# A Nanobody Against a Bacterial DUF4864 Domain-Containing Protein

The target is a DUF4864 domain-containing protein from bacteria.

Target sequence: MRWFYAVCMGWCLLPLWTQAQDLTANDRVAIRTVIEQQIEAFRRDDAAAAFSYASAAIQQQFETPERFMRMVKTAYQPVYRPRRVVFQEIDETASVPIQPVLLVGPDGVPVIALYPMRQETDGVWRIDGCYLKAIKQERL

Starting nanobody: QVQLQESGGGLVQAGGSLRLSCAASGSKKKPYIMGWYRQAPGKQREFVAISAGDITLYAGSVKGRFTISRDNAKNTVYLQMNSLEPEDTAVYYCNVFKYIDFYWGQGTQVTVSA

This is the structural model for those sequences.
Amino acid sequence: MRWFYAVCMGWCLLPLWTQAQDLTANDRVAIRTVIEQQIEAFRRDDAAAAFSYASAAIQQQFETPERFMRMVKTAYQPVYRPRRVVFQEIDETASVPIQPVLLVGPDGVPVIALYPMRQETDGVWRIDGCYLKAIKQERL
Amino acid sequence: QVQLQESGGGLVQAGGSLRLSCAASGSKKKPYIMGWYRQAPGKQREFVAISAGDITLYAGSVKGRFTISRDNAKNTVYLQMNSLEPEDTAVYYCNVFKYIDFYWGQGTQVTVSA
Repeated sequence: MRWFYAVCMGWCLLPLWTQAQDLTANDRVAIRTVIEQQIEAFRRDDAAAAFSYASAAIQQQFETPERFMRMVKTAYQPVYRPRRVVFQEIDETASVPIQPVLLVGPDGVPVIALYPMRQETDGVWRIDGCYLKAIKQERL
Repeated sequence: QVQLQESGGGLVQAGGSLRLSCAASGSKKKPYIMGWYRQAPGKQREFVAISAGDITLYAGSVKGRFTISRDNAKNTVYLQMNSLEPEDTAVYYCNVFKYIDFYWGQGTQVTVSA
């Protein structure tokens, strides 16, 4: 078995080229679903549920659902109370999948949320961040 | 990468109409979000209208007067501007969101005289 798969490892000092793995159709559904579930948890003010959809790294950073919810309420109003949610095509060019989502928050101004997604060791997709892109003012 | 070309601007009297066009080129994937923004001199660029799949969004100041539409086969977005007011005077920019970035056109001037 090893000789059949291991080609000349002793003579090749170059790194083995690893094939990039594409997202499956089920992965795309799971990614969308977890983001939708977190947004719904925010609408219910269910801090524990909303926190549970975040990656282990995000959970470690914020420590508690209450601290996480406070951050979202303070800094991520379009995510906390979206009037509109429109999923975009996933970007697969980065080291992790990034799910862009058009959000319209309470102020009626559209923004793009970028969700880096991580499939954790239990096989579950979790939200590994959220970055809001707003329209930048051009300087004259 | 993505190149945007706006057209259809000009001078019009208040109450008049204009139709803006913007063609996107230079990409393998068609943009999902196309839109229009405007900027008057010395002011911030502001949202006008967005087309995202089956969803359209309008700024409150133009709702009911402006209509965004798109032709996905031509990768082109349109802005029909009716009942124009002097306050609509601005450079109008086409915008595309693609990958993880916004791409902007060079703009087309719309001037509405009283």

Both the structures and the changes in binding described here were computed by a model that judges predicted interfaces; none of them was measured.

## CDR3 and CDR2: positions 97, 52, 100, 101 and 50

The first round made the edit F97I in the starting design, which served as the parent sequence. Predicted affinity was essentially unchanged, and the parent sequence was kept. Residue 97, counting straight along the chain, lies in CDR3, the nanobody's third binding loop. The edit replaced a flat aromatic ring with a smaller, branched side chain, but both are hydrophobic. That shared character may be why the prediction held level. The model could not place either version on the target with confidence, so no contact can be offered as evidence.

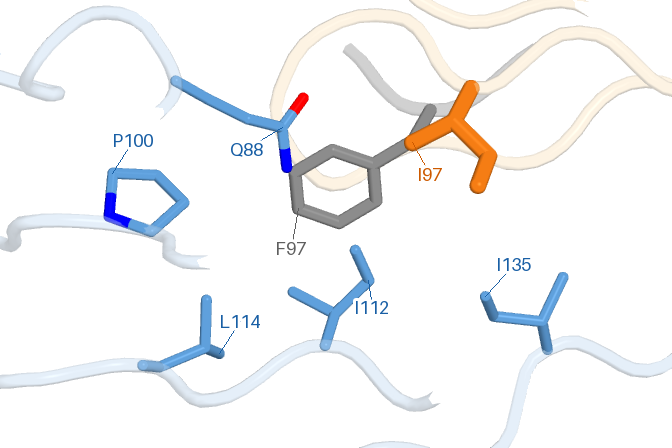
Close-up of F97I, with the old side chain in gray, the new one in orange and the target's Gln88, Pro100, Ile112, Leu114 and Ile135 in blue. Dashes in these pictures mark polar contacts in a single prediction; the text goes by what most predictions agree on, which may be fewer bonds.

The next round combined A52K in CDR2 with I100D in CDR3. Predicted affinity decreased, so neither edit was carried forward. Each put a charged side chain where the parent sequence had a hydrophobic one: lysine for the small alanine, aspartate for isoleucine. A charge loses favorable contact with water when it is buried, which may have counted against the pair. Neither the old nor the new residues had a dependable placement, and the two effects cannot be told apart.

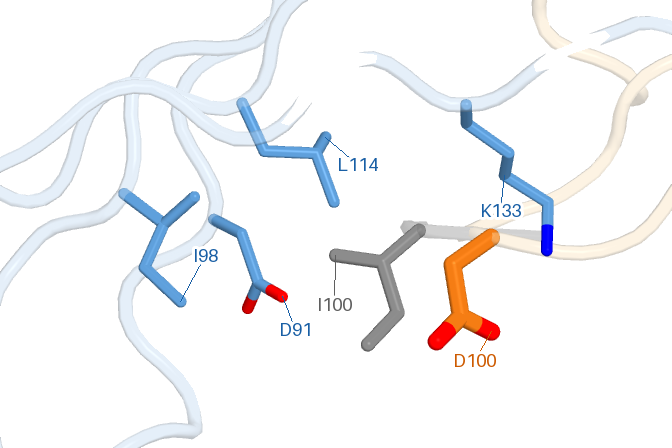
Close-up of I100D, with the target's Asp91, Ile98, Leu114 and Lys133.

D101Y came next, one position further along CDR3. Predicted affinity decreased, and Asp101 stayed in the parent sequence. The edit exchanged a compact, negatively charged side chain for a bulky, uncharged aromatic one. Losing the negative charge could matter if a positive group on the target lies nearby, but this is only an inference, since the model gave no reliable pose before or after the change.

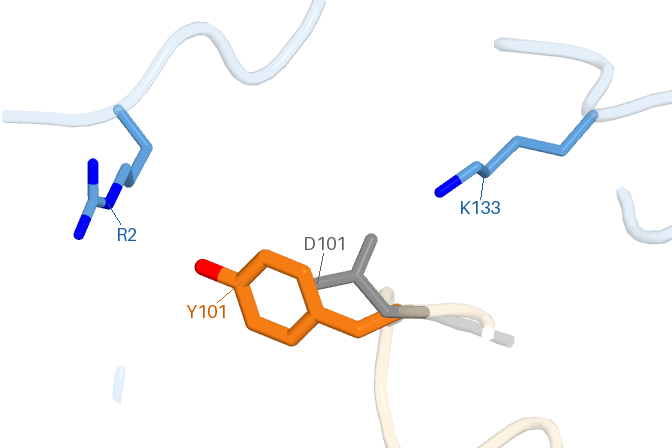
Close-up of D101Y, with the target's Arg2 and Lys133.

The following round joined I50Q in CDR2 to I100F in CDR3. Predicted affinity decreased again, and both isoleucines were retained. Glutamine is polar where Ile50 was hydrophobic; phenylalanine keeps the hydrophobic character of Ile100 but is larger and flat. Either change might have cost something, the first through polarity and the second through size. With both made at once and no trustworthy contacts on either side, the prediction does not say which mattered.

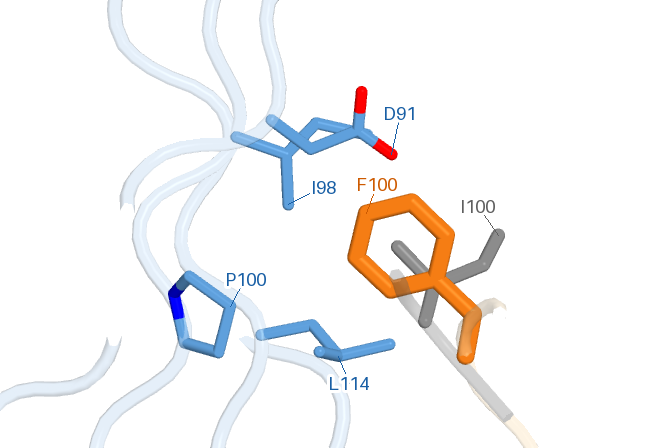
Close-up of I100F, with the target's Asp91, Ile98, Pro100 and Leu114.

## CDR1 and CDR2: positions 32 and 52

Y32I, in CDR1, was then paired with A52I, in CDR2. Predicted affinity decreased, and the parent sequence did not change. The first edit removed an aromatic ring along with its hydroxyl group; the second enlarged a small hydrophobic side chain. Loss of the ring at position 32 is one possible cause, though the extra bulk at position 52 is another. The interface was too uncertain in both versions to choose between them.

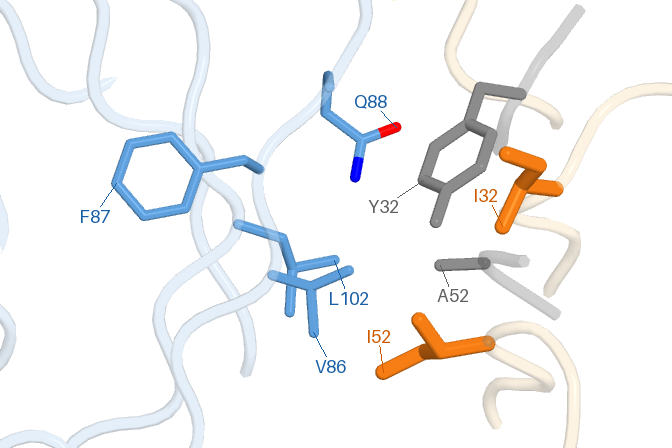
Close-up of Y32I and A52I, with the target's Val86, Phe87, Gln88 and Leu102.

A52D was tried on its own. Predicted affinity was about the same as before, and Ala52 remained. The parent residue had no settled position against the target, whereas the new aspartate was modelled just grazing the target's Val86 and Gln88. Valine offers nothing for a negative charge to pair with, and glutamine is polar but uncharged, so such a slight contact would be expected to add little.

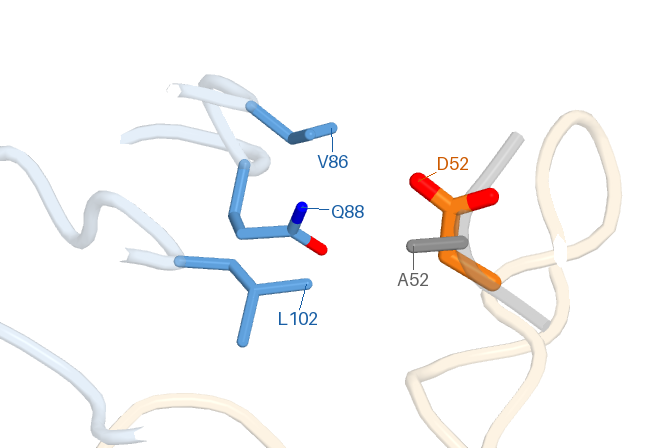
Close-up of A52D, with the target's Val86, Gln88 and Leu102.

## CDR3 and CDR2: positions 97, 50 and 57

Position 97 came up again with F97L. This time predicted affinity decreased, and Phe97 was kept. Leucine is hydrophobic, as isoleucine is, yet it did not hold level as F97I had. Hydrophobicity alone therefore does not account for the behavior of this position. No confident contacts were available for either side chain, and the difference between two such similar residues is left unexplained.

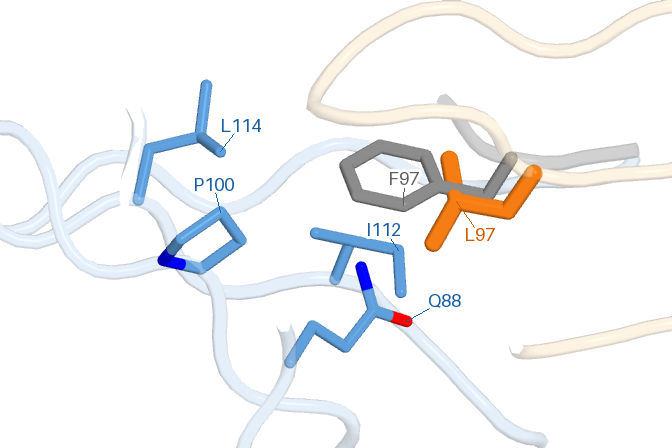
Close-up of F97L, with the target's Gln88, Pro100, Ile112 and Leu114.

Two CDR2 edits followed together, I50P and L57M. Predicted affinity decreased, and neither entered the parent sequence. Proline restricts the backbone and is smaller than isoleucine, so it may have disturbed the loop; methionine is a milder replacement for leucine, being hydrophobic but more flexible. That makes I50P the easier one to suspect, but the round did not separate them, and the model had no firm placement for any of the four side chains.

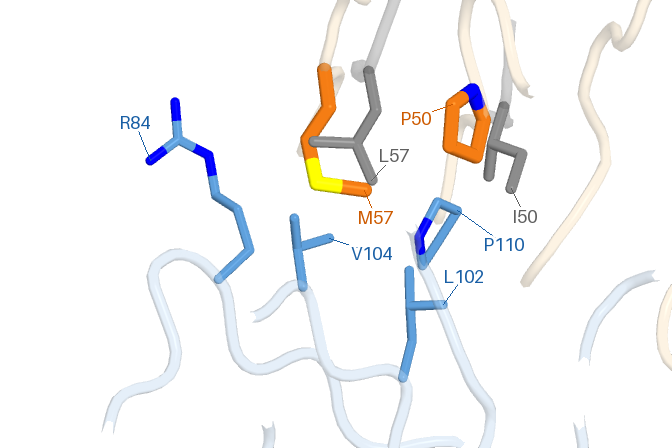
Close-up of I50P and L57M, with the target's Arg84, Leu102, Val104 and Pro110.

F97M put a flexible, sulfur-containing side chain in place of the ring at position 97. Predicted affinity decreased, and phenylalanine stayed. Methionine is hydrophobic but not aromatic, and it gives up some freedom of movement when it is held in an interface, which may have counted against it. Once more, neither version was docked with enough certainty to test that idea against contacts.

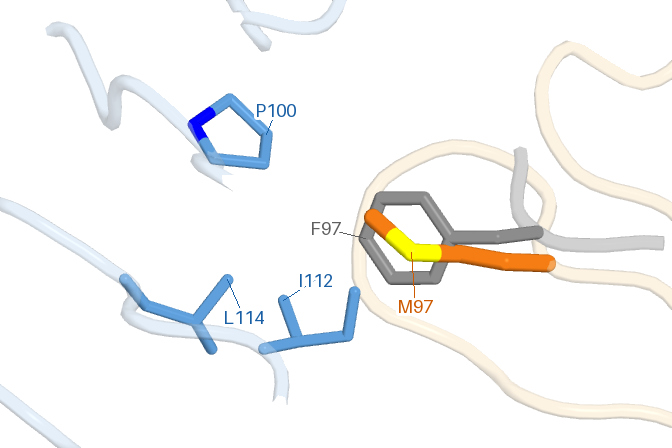
Close-up of F97M, with the target's Pro100, Ile112 and Leu114.

The same edit then returned with a partner in CDR1: Y32F + F97M. Predicted affinity decreased, and both parent residues were kept. Y32F preserves the aromatic ring and removes only its hydroxyl group. Since F97M had also lowered the prediction alone, it may account for the decrease here, but any contribution from Y32F remains hidden. The contacts were unresolved in both versions.

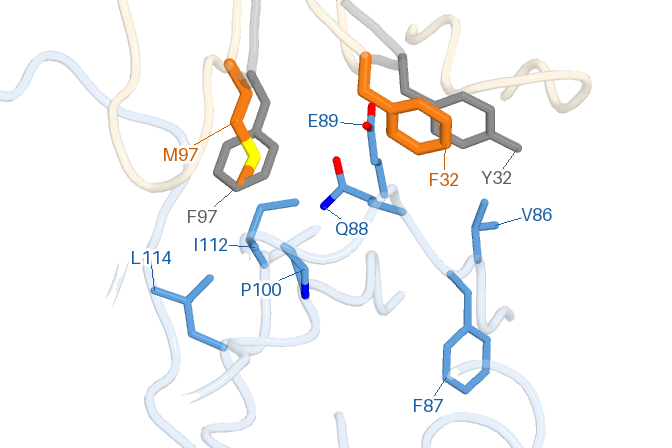
Close-up of Y32F and F97M, with the target's Val86, Phe87, Gln88, Glu89, Pro100, Ile112 and Leu114.

L57F, at the end of CDR2, was the next edit. Predicted affinity increased by a large margin, and Phe57 was carried into a new parent sequence. Leu57 had had no dependable contact, whereas Phe57 was modelled packing against the target's Val109, Pro110 and Lys136. The larger aromatic surface probably suits this patch, since a ring can lie against valine, proline and the hydrocarbon part of a lysine side chain. As this was a single edit, the predicted gain belongs to it.

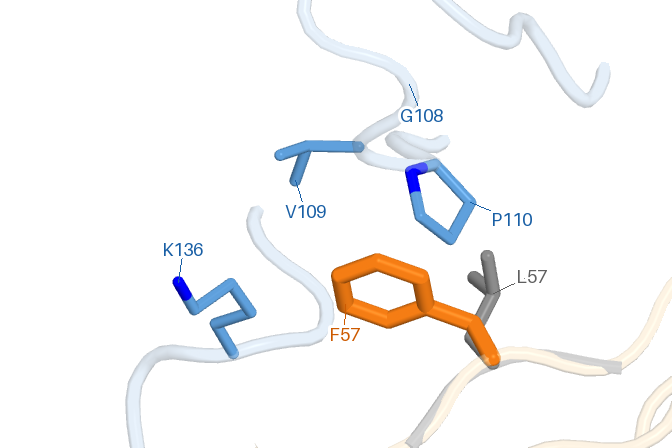
Close-up of L57F, with the earlier binder laid onto the newer pose and the target's Gly108, Val109, Pro110 and Lys136.

## CDR1 and CDR3: positions 32, 97, 100, 99 and 102

With Phe57 in place, a round combined Y32E with F97Y. Predicted affinity decreased sharply, and the parent sequence was retained. In that parent, Tyr32 packed against the target's Val86 and Gln88, while Phe97 packed against Pro100, Ile112 and Lys133. After the edits, the model no longer had a pose it could trust. Glutamate brings a negative charge to a spot beside a valine, and tyrosine adds a polar hydroxyl to a ring set among largely hydrophobic neighbors. Added polarity could thus have hurt at either position, and their shares are unknown.

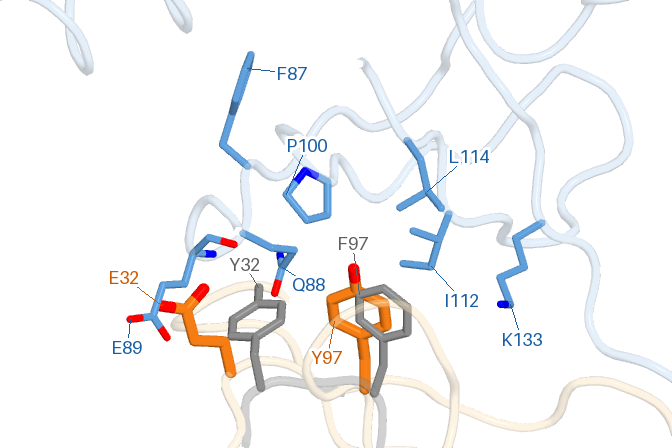
Close-up of Y32E and F97Y, with the target's Phe87, Gln88, Glu89, Pro100, Ile112, Leu114 and Lys133.

I100L changed only the branching of a CDR3 side chain. Predicted affinity decreased, and Ile100 was kept. The isoleucine had packed on the target's Asp91 and Ile98; leucine kept both and added Leu114. The whole pose moved, however. Phe57 gained Arg84 and Val104, and Phe47 exchanged Ile135 for Pro110, while Tyr32 lost Val86 and Ile33 lost Ile112. The weaker CDR1 packing may have outweighed the gains, though the contacts alone do not settle the balance.

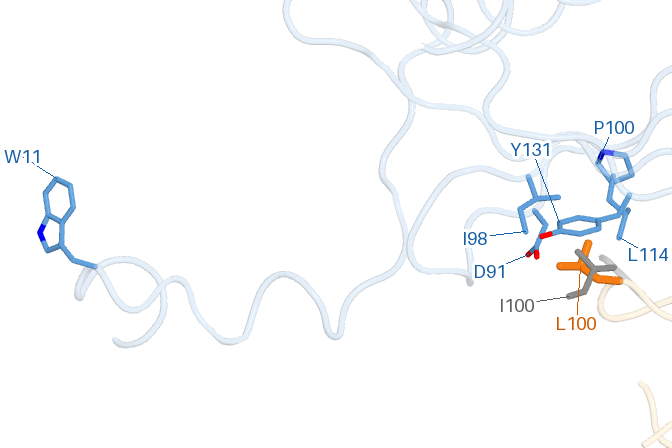
Close-up of I100L, with the target's Trp11, Asp91, Ile98, Pro100, Leu114 and Tyr131.

Y32F was then tried alongside Y99G, in CDR3. Predicted affinity increased greatly, and both edits joined Phe57 in the parent sequence. Phe32 kept the packing of Tyr32 on the target's Val86 and Gln88, and residue 99 made only a light contact with Asp91 and Pro100 both before and after. The binder's Lys98 even lost its salt bridge with Glu89. The listed contacts therefore do not explain the gain. Removing a hydroxyl group next to Val86 might have helped, but Y99G could equally be responsible, and no round isolated either edit in this background.

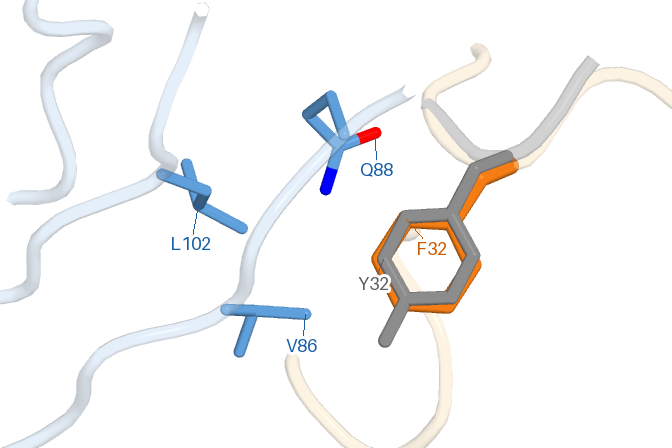
Close-up of Y32F, with the target's Val86, Gln88 and Leu102.

G53K in CDR2 was next combined with F102I in CDR3. Predicted affinity decreased by a large margin, and the parent sequence stood. Gly53 had no steady contact with the target, while Phe102 packed on Ile112 and Lys133. With both edits present, the model lost its confident placement. Isoleucine has no ring to spread over those two residues, a plausible source of the loss, but the new lysine's charge and bulk cannot be excluded.

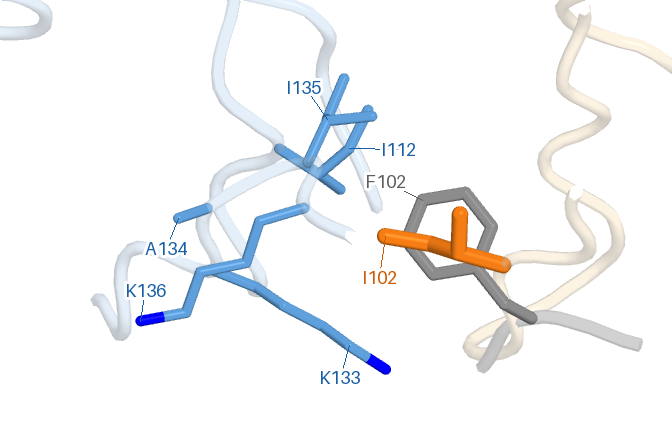
Close-up of F102I, with the target's Ile112, Lys133, Ala134, Ile135 and Lys136.

## The whole interface

The overall best was the parent sequence carrying Y32F + L57F + Y99G, with a large predicted gain over the starting design and a pose of moderate confidence.

Final nanobody: QVQLQESGGGLVQAGGSLRLSCAASGSKKKPFIMGWYRQAPGKQREFVAISAGDITFYAGSVKGRFTISRDNAKNTVYLQMNSLEPEDTAVYYCNVFKGIDFYWGQGTQVTVSA

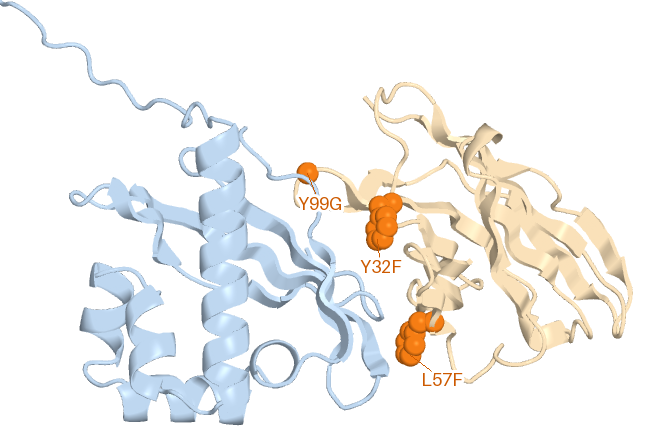
The whole final complex, with the target in pale blue, the binder in pale orange and the side chains that differ from the start as orange spheres.

What the predictions favor for this target is a largely hydrophobic, aromatic-rich binder surface with a few well-placed charges. In CDR3, Phe97 and Phe102 both pack on the target's Ile112 and Lys133, with Phe97 also reaching Pro100. Position 97 is best kept as phenylalanine: isoleucine held level, but leucine and methionine were each predicted to be worse. Tyrosine there, and isoleucine at 102, appeared only in pairs that fared badly. Ile100 sits against Asp91, Ile98 and Leu114. Leucine alone lowered the prediction, and aspartate and phenylalanine did so in combination, so isoleucine is the safest choice.

In CDR2, an aromatic residue at 57 has the clearest support, covering the target's Val109 and Pro110. Ile50, packing on Ile135, is worth keeping, though its replacements were never tested alone. No edit at position 52 helped. In CDR1, Phe32 packs on Val86 and Gln88 beside Ile33, which meets Gln88, Leu102 and Ile112. A ring at 32 looks preferable to isoleucine or glutamate, but that evidence, like the case for phenylalanine over tyrosine, comes from paired edits.

Charge is useful where it meets its opposite. The binder's Lys29 pairs with the target's Glu89, Asp54 with Arg84, and Asp101 with Lys133, and replacing Asp101 with tyrosine lowered the prediction even before the pose was clear. The framework contributes too: Phe47 packs on Ile135 and Lys136, Trp104 on Glu138, and the side chain of Tyr37 hydrogen-bonds to the backbone of Ile135. The predictions advise against placing charge among the hydrophobic contacts, and against trading the CDR3 rings for smaller or more flexible side chains without testing each change alone.